The target is a PilZ domain-containing protein from Rhodanobacteraceae, possibly just one domain of it. The site combines strands with neighbouring loops, and the binder is an antibody Fv.

Target sequence: MTAKVIPLEQRRAPRKRAAASPLVTDTISARPLGHLCNLSASGVLLIAPGRPRSEAVFQVRLPLGESPAAAIELGLQEQWHQAANAGQVWVGYRIIAIAPQDAVTLVQWLQRA

Starting design: VH: QVQLQESGPGLVKPSETLSLTCTVSGFSRSKYAVHWVRQAPGKGLEWLGVIYGDGDTDYNTPFTSRLTISVDTSKNQFSLKLSSVTAADTAVYYCARALEGALQHWGQGTLVTVSS VL: EIVLTQSPDFQSVTPKEKVTITCRASQSILSALHWYQQKPDQSPKLLIKHASTLQSGIPSRFSGSGSGTDFTLTINSLEAEDAATYYCQQEFSYTSTFGQGTKLEIK

Backbone model:
């Protein structure tokens, strides 16, 4: 399977844009991974100021609103990355872990306008 | 409620090393990033660097050869060392804790004067 | 390096007036911009994070807007206690930067 970046538009849950572009951070180190561009029930797209060189799997905190209660924790696995403008990098992640409480929060967020 | 407090000598001689400590208290148990920011008298804020929960750092480019930020987890203390100081390093030094990228909690700052 | 340029550098204002301060980034920083207030001899205080999120305890007369490269801090009806220096900060890059500051004084 060599083409892991093929869009899954109408065959999977659609991607919802995160207009606020919140910072996604590693829960273990507090290091920034990047800013949220969009997400679905199964995937997260970030933009980062440069390519990360560390492990391809992360436990992250992802704010989905202004309240701390709106933040969720996810396990993410890098699927691909691609150069963007100005030395920035698009990074596509698969969601590989999520607690049931956070899964409910994610579904609710995805269903809102 | 997280509180940060800077401490260290107020006077440092030129060419020596400026050494400061930031003590963090409160009930946040998650790992967090601590930033250092300085402000020369009458000037704006200048970002110096950050230390993450794993001890890794990012430094502002002009300071990469002189700045060391470190942590002693047994004491909840963060340290800043700036070597080879000159009068241009005279400033109020702040430590601050970031939450979601924003510097939410600031220490009260400590003035360091570099003078013979 | 991402340069943040604030405007104006200085403004003398009358109480009750609407005040607008701008911050322009040298490249897109999405909404990764924060606003701070610093009064004389005090530490900076976070007012607004992520361009528009007003922090707890900050009066509702403060608001923020913008994304990409152009950002605005607005004080809708200035109070005397708002005399201070205001800074924008980007956290998009691994190395953060501040704007040069905007000083507001009361006439």
């Amino acid at each position: 399977m060599t083409a892991k970046v093929i869009p899954l538009e109408q065959r999977r849950a659609p991607r919802k844009r995160a207009a606020a572009s919140p910072l996604v951070t590693d829960t273990i180190s507090a290091r920034p991974l990047g800013h949220l561009c969009n997400l679905s029930a199964s995937g997260v797209l970030l933009i980062a100021p440069g390519r990360p060189r560390s492990e391809a799997v992360f436990q992250v905190r992802l704010p989905l609103g202004e309240s701390p209660a709106a933040a969720i924790e996810l396990g993410l696995q890098e699927q691909w990355h691609q150069a963007a403008n100005a030395g920035q990098v698009w990074v596509g992640y698969r969601i590989i872990a999520i607690a049931p409480q956070d899964a409910v929060t994610l579904v609710q967020w995805l269903q809102r306008a | 409620q997280v509180q940060l407090q800077e401490s260290g000598p107020g006077l440092v001689k030129p060419s020596e090393t400026l050494s400061l400590t930031c003590t963090v208290s409160g009930f946040s148990r998650s790992k967090y990033a601590v930033h250092w920011v300085r402000q020369a008298p009458g000037k704006g804020l200048e970002w110096l660097g950050v230390i993450y929960g794993d001890g890794d750092t990012d430094y502002n480019t002009p300071f990469t050869s002189r700045l060391t930020i470190s942590v002693d987890t047994s004491k909840n203390q963060f340290s800043l060392k700036l070597s080879s100081v000159t009068a241009a390093d005279t400033a109020v030094y702040y430590c601050a804790r970031a939450l979601e990228g924003a510097l939410q909690h600031w220490g009260q700052g400590t003035l360091v004067t570099v003078s013979s | 390096e991402i340069v943040l340029t604030q405007s104006p550098d200085f403004q003398s204002v009358t109480p009750k007036e609407k005040v607008t301060i701008t911050c322009r980034a040298s490249q897109s920083i999405l909404s990764a911009l924060h606003w701070y207030q610093q009064k004389p001899d005090q530490s900076p205080k976070l007012l607004i994070k992520h361009a528009s999120t007003l922090q707890s305890g900050i009066p509702s007369r403060f608001s923020g807007s913008g994304s990409g490269t152009d950002f605005t801090l607005t004080i809708n009806s200035l109070e005397a206690e708002d005399a201070a220096t205001y800074y924008c900060q980007q956290e998009f890059s691994y190395t953060s930067t501040f704007g040069q500051g905007t000083k507001l004084e009361i006439k």

All structures and outcomes here are computed, and none has been measured. Binder residues carry H: or L: for the heavy or light chain, numbered sequentially along each; residues without a prefix belong to the target.

At the start, CDR-H2 lies against the loop from S29 to P32, and CDR-H3 forms a salt bridge with R61. The light chain covers H35 and its surroundings, including S21, I47, P49 and Q88.

## Design 1: CDR-H1

H:A33E replaces an alanine that only grazes A30. The result is a large predicted loss. The glutamate gets no closer hold on A30, although H:K31 now rests against T27. The contacts do not explain the loss; perhaps there is little room for a larger, charged side chain.

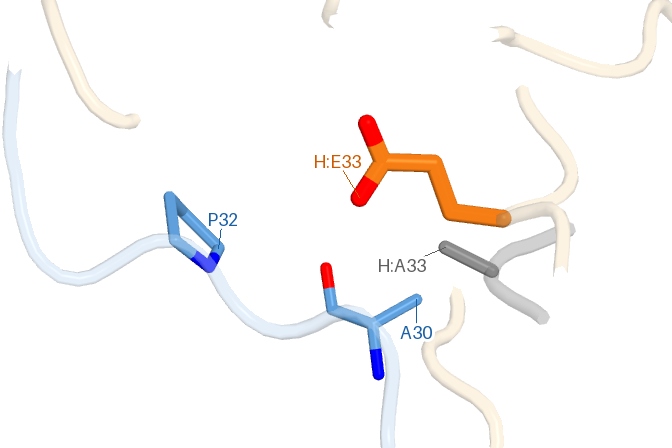
H:A33E beside A30 and P32, with the old side chain in gray, the new one in orange and target residues in blue. Dashes in these pictures mark polar contacts in a single prediction; the text goes by what most predictions agree on, which may be fewer bonds.

## Design 2: CDR-H1 and CDR-L3

H:K31T/L:Y94L changes a lysine that brushes I28 and A30, and a tyrosine that lies on P49 and hydrogen-bonds to the G50 backbone. Predicted binding is about the same, and the starting design stays. The threonine remains peripheral, while the leucine meets P49 and R51. L:S31 gains contact with A19 and A20, possibly offsetting the lost hydrogen bond and reduced packing elsewhere on H35 and P49.

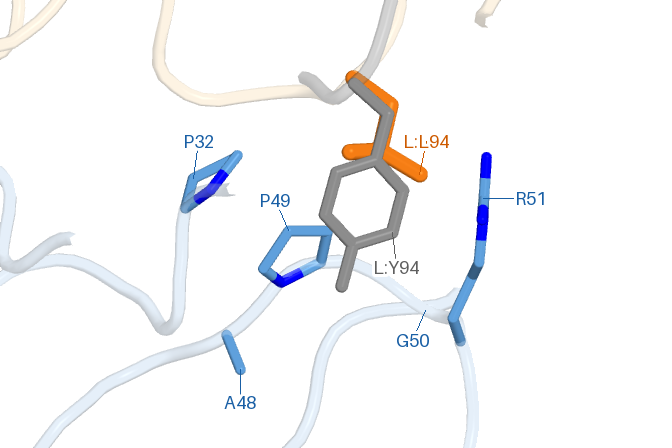
L:Y94L with P49, G50 and R51.

## Design 3: CDR-H1 and CDR-H2

H:K31V/H:D54N alters the same lysine and an aspartate resting on S29. It comes out level with the start in the prediction and is not kept. The valine lies along T27 to A30, the asparagine still meets S29, and H:Y52 reaches A30. Extra contact along this loop apparently does not guarantee a gain.

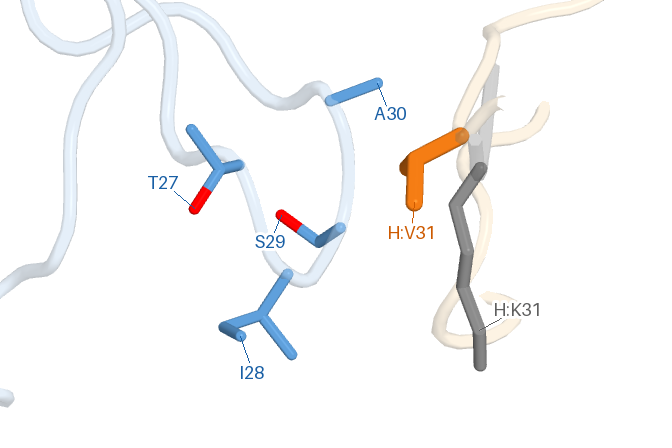
H:K31V alongside T27, I28, S29 and A30.

## Design 4: CDR-H3 and the light chain

In H:E100G/L:S31G/L:E91D/L:Y94I, the outgoing H:E100 pairs with R61 and leans on P63, while L:S31 skims A19 and A20. L:E91 hydrogen-bonds to H35, and L:Y94 engages P49 and G50. The design is expected to be a weaker binder than the start. L:G31 and L:D91 bond through their backbones to S21 and H35 respectively, and L:I94 keeps P49. The vanished R61 salt bridge is a plausible cost, but no substitution is isolated.

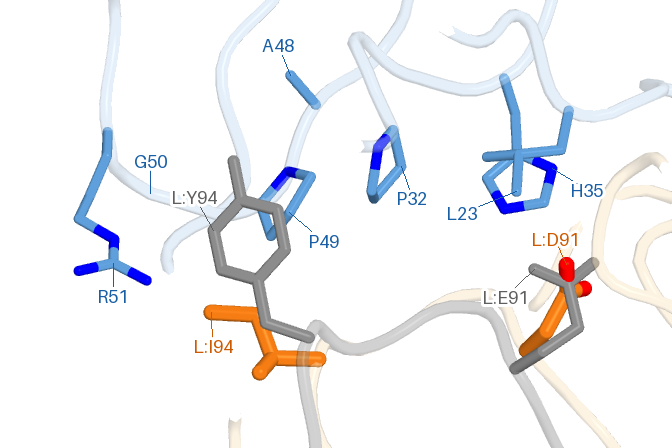
L:Y94I/L:E91D near H35, P49 and G50.

## Design 5: CDR-L1

L:L30I reshapes a leucine lying against S21 and H35. This is predicted to boost binding and becomes the best design so far. The isoleucine keeps both contacts and adds I47, while the L:S28 backbone gains a hydrogen bond to Q88. Branching closer to the backbone may seat the loop better while keeping the side chain nonpolar.

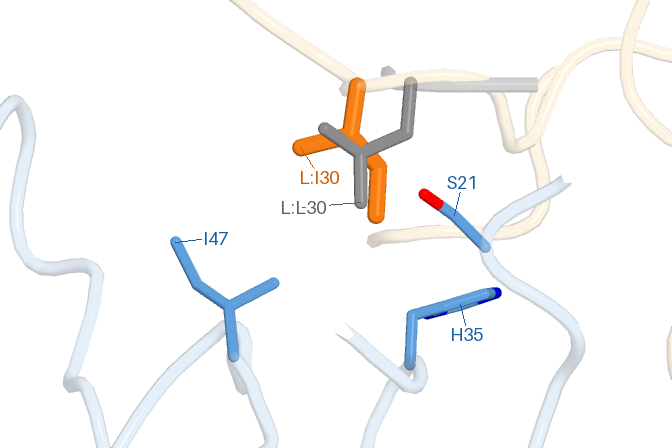
L:L30I with S21, H35 and I47.

## Design 6: CDR-H2 and CDR-L1

H:Y52F/L:I30V trims the tyrosine on R31 and P32 and the isoleucine on S21, H35 and I47. The prediction is essentially unchanged, so design 5 stands. Phenylalanine retains the tyrosine's contacts, and valine gives up only I47. The hydroxyl therefore seems dispensable, and the benefit at L:30 may owe more to beta branching than to reaching I47.

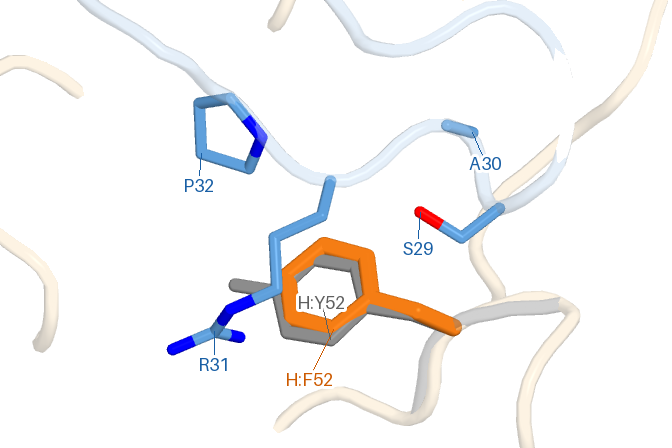
H:Y52F beside A30, R31 and P32.

## Design 7: CDR-H2 and both CDR3 loops

H:Y52W/H:L99D/H:G101Q/L:E91G enlarges the ring on R31 and P32. It also replaces a leucine with no lasting target contact, a glycine that brushes L23 and the glutamate bonded to H35. The combination comes out ahead in the prediction, and all four substitutions are carried forward.

The tryptophan spans A30 to P32, and the glutamine joins it on P32. Neither H:D99 nor L:G91 steadily touches the target, and some packing on I28, R31 and P63 disappears. Fuller coverage of the proline, whose ring suits aromatic partners, may outweigh those losses, though the credit cannot be divided.

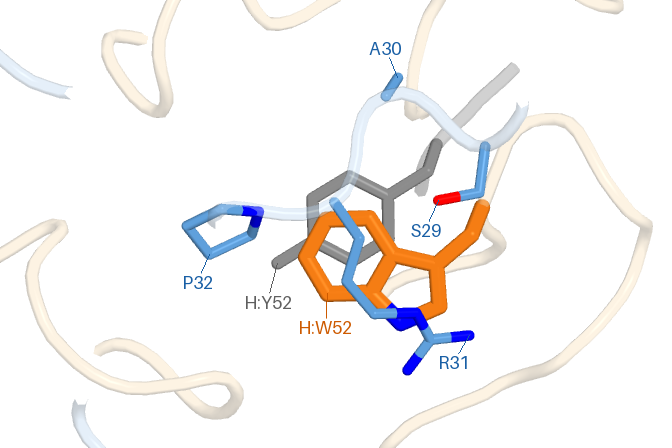
H:Y52W along the stretch from S29 to P32.

## Design 8: CDR-L1

L:I30N puts an amide in place of the isoleucine, which in design 7 rests on H35. By the model, this version is less likely to bind. The asparagine keeps H35 and hydrogen-bonds to S21, but the L:S28 bond to Q88 goes. A polar group probably supports this loop's placement less well than a branched hydrocarbon.

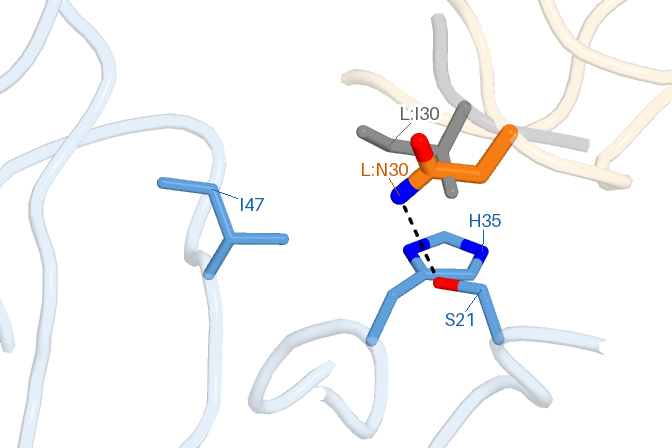
L:I30N among S21, H35 and I47.

## Design 9: Both CDR3 loops

H:Q101S/L:F92Y shortens the glutamine on P32 and adds a hydroxyl to the ring set against H35, P49 and Q88. The pair falls behind design 7 in the prediction. The tyrosine keeps its neighbours and hydrogen-bonds to Q88, while the serine leaves P32 and merely skims L23. Either uncovering the proline or stripping water from the new hydroxyl could be responsible.

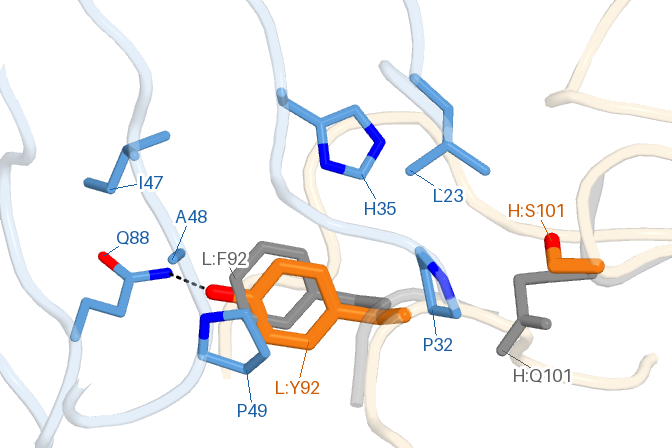
L:F92Y/H:Q101S with P32, H35, P49 and Q88.

## Design 10: CDR-H2 and CDR-L3

H:D54G/L:F92M removes an aspartate that touches S29 and pairs with R31, along with the ring on H35, P49 and Q88. This is predicted to diminish binding relative to design 7. The glycine scarcely reaches S29, the methionine holds only Q88, and H:D56 loses its salt bridge to R53. Reduced charge pairing and the loss of a flat aromatic surface may both contribute.

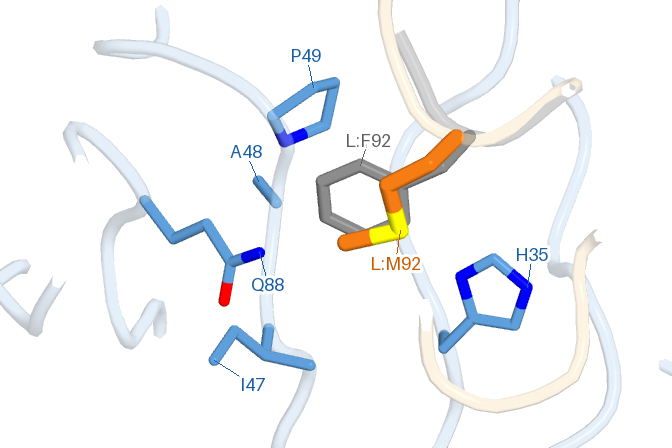
L:F92M near H35, P49 and Q88.

## Design 11: CDR-H1

H:S30E introduces a charge where serine makes only glancing contact with I28. The model sees neither gain nor loss, and design 7 remains the best design so far. The glutamate is equally marginal to the interface, so it probably stays in solvent.

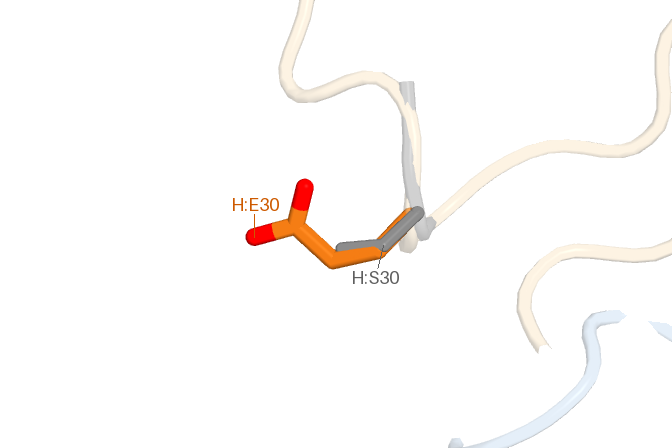
H:S30E, with no target residue near enough to draw.

## Design 12: CDR-H2 and CDR-L1

H:G53L/L:A32G changes a glycine whose backbone hydrogen-bonds to that of S29, and an alanine that grazes H35. The result is a predicted gain, making this the best design so far.

The leucine preserves the backbone bond and lies across I28, S29 and A30, though H:D54 comes off S29. L:G32 still only grazes H35, but L:S31 now hydrogen-bonds to that histidine and L:H50 meets L23. Added nonpolar burial and a closer approach of the light chain are both plausible reasons; neither substitution is tested alone.

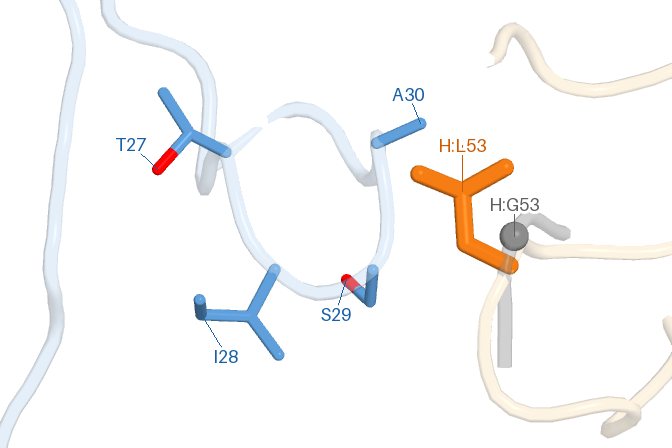
H:G53L beside T27, I28, S29 and A30.

## Design 13: The heavy-chain loops and CDR-L3

H:A33S/H:W52Y/H:Q101G/L:F92Y alters the alanine near A30 and the tryptophan covering A30 to P32. It also changes the glutamine on P32, now bonded to the A30 backbone, and the phenylalanine on H35, P49 and Q88. It is expected to be a much weaker binder than design 12.

The serine stays marginal and both tyrosines keep their predecessors' contacts, with L:Y92 adding a bond to Q88. However, the glycine loses the glutamine's interactions, and H:L53 no longer rests on I28 or A30. A looser hold on that target loop seems a likely contributor.

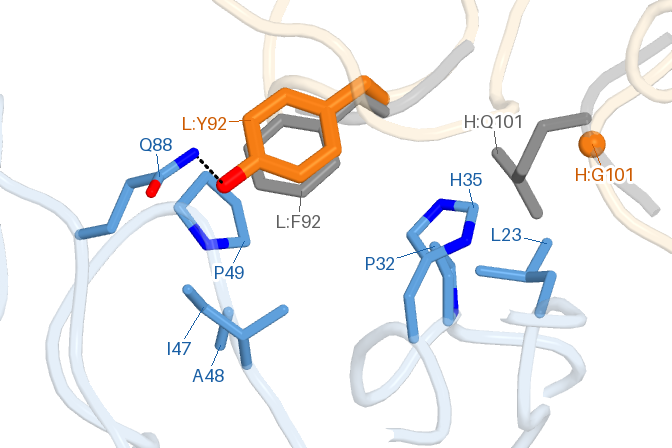
L:F92Y/H:Q101G with L23, P32, H35, P49 and Q88.

## Design 14: CDR-H3 and CDR-L1

H:Q101M/L:G32T replaces the glutamine engaging A30 and P32 and the glycine beside H35. It comes out far behind design 12 in the prediction. Methionine covers P32 but lacks the bond to A30. Threonine hydrogen-bonds to H35, yet L:S31 loses its bonds to S21 and H35, and L:I30 leaves I47. The added bulk may displace CDR-L1, and a new salt bridge from H:D58 to R53 apparently does not compensate.

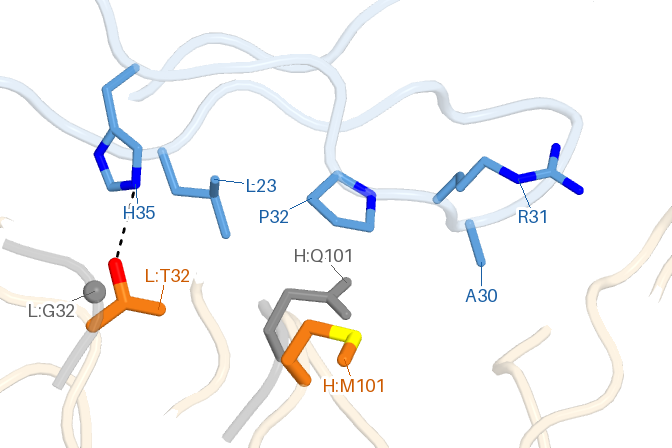
H:Q101M/L:G32T near A30, P32 and H35.

## Design 15: CDR-H2 and the light chain

In H:D54Y/L:S31Y/L:F92L/L:S93R, the outgoing aspartate pairs with R31, and L:S31 bonds to H35 and the S21 backbone. L:F92 sits on H35, P49 and Q88, while L:S93 brushes P32 and P49. The predicted loss against design 12 is large.

The antibody adopts a different pose, with H:Y54 on S54, L:Y31 around L74, L:L92 around V57 and L:R93 paired with D26. These new contacts probably reflect the loss of several original anchors at once.

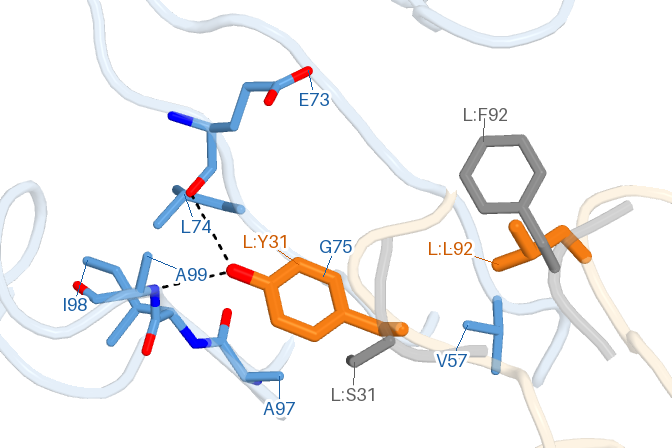
L:S31Y/L:F92L near V57, L74, G75 and A97, with the previous binder superimposed on the new pose.

## Design 16: CDR-H2, CDR-L1 and CDR-L3

H:D54I/L:S31T/L:F92N/L:Y94R changes the aspartate paired with R31, the serine bonded to S21 and H35, the phenylalanine on H35, P49 and Q88, and the tyrosine on P32 and P49. By the model, it is far less likely to bind than design 12.

Threonine preserves the serine's bonds, but isoleucine hardly meets the target, and asparagine trades ring packing for a bond to H35. The arginine sits close to R31 and R53, and H:D56 loses its bridge to R53. Charge repulsion probably compounds the lost packing.

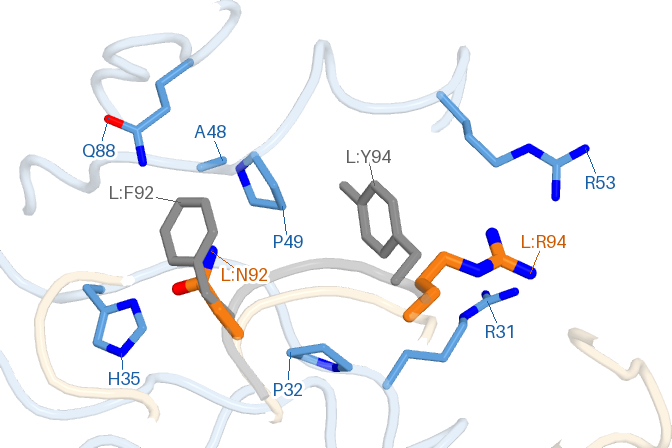
L:F92N/L:Y94R with R31, H35, P49 and R53.

## What the predictions favor

Design 12 is the overall best and is expected to be a much stronger binder than the start. It carries H:Y52W/H:G53L/H:L99D/H:G101Q/L:L30I/L:A32G/L:E91G.

Final design: VH: QVQLQESGPGLVKPSETLSLTCTVSGFSRSKYAVHWVRQAPGKGLEWLGVIWLDGDTDYNTPFTSRLTISVDTSKNQFSLKLSSVTAADTAVYYCARADEQALQHWGQGTLVTVSS VL: EIVLTQSPDFQSVTPKEKVTITCRASQSIISGLHWYQQKPDQSPKLLIKHASTLQSGIPSRFSGSGSGTDFTLTINSLEAEDAATYYCQQGFSYTSTFGQGTKLEIK

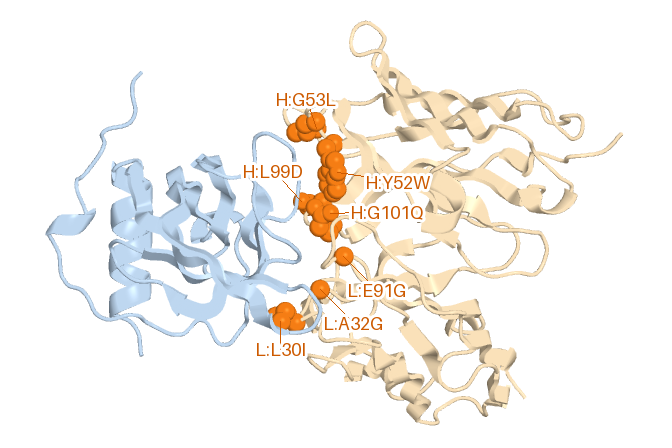
The final complex, with the target in pale blue, the binder in pale orange and side chains that differ from the start as orange spheres.

Along I28 to P32, the predictions favor nonpolar coverage combined with hydrogen bonds to the target backbone: an aromatic ring at H:52, leucine at H:53 and glutamine at H:101. The target's arginines suit acidic partners, with H:D54 and H:D56 at R31, H:D56 also at R53, and H:E100 at R61. Asparagine at H:54 is tolerated in an early design.

Around H35 and P49, the model prefers a beta-branched nonpolar residue at L:30, a small hydroxyl side chain at L:31, glycine at L:32 and phenylalanine at L:92. Tyrosine serves at L:94, where leucine also appears tolerable.

The predictions argue against glutamate at H:33, asparagine at L:30, added bulk at L:32, replacing H:Q101 or L:F92, and positive charge facing R31 and R53. Most of these preferences come from combined substitutions, so they are firmer as a pattern than for any single residue.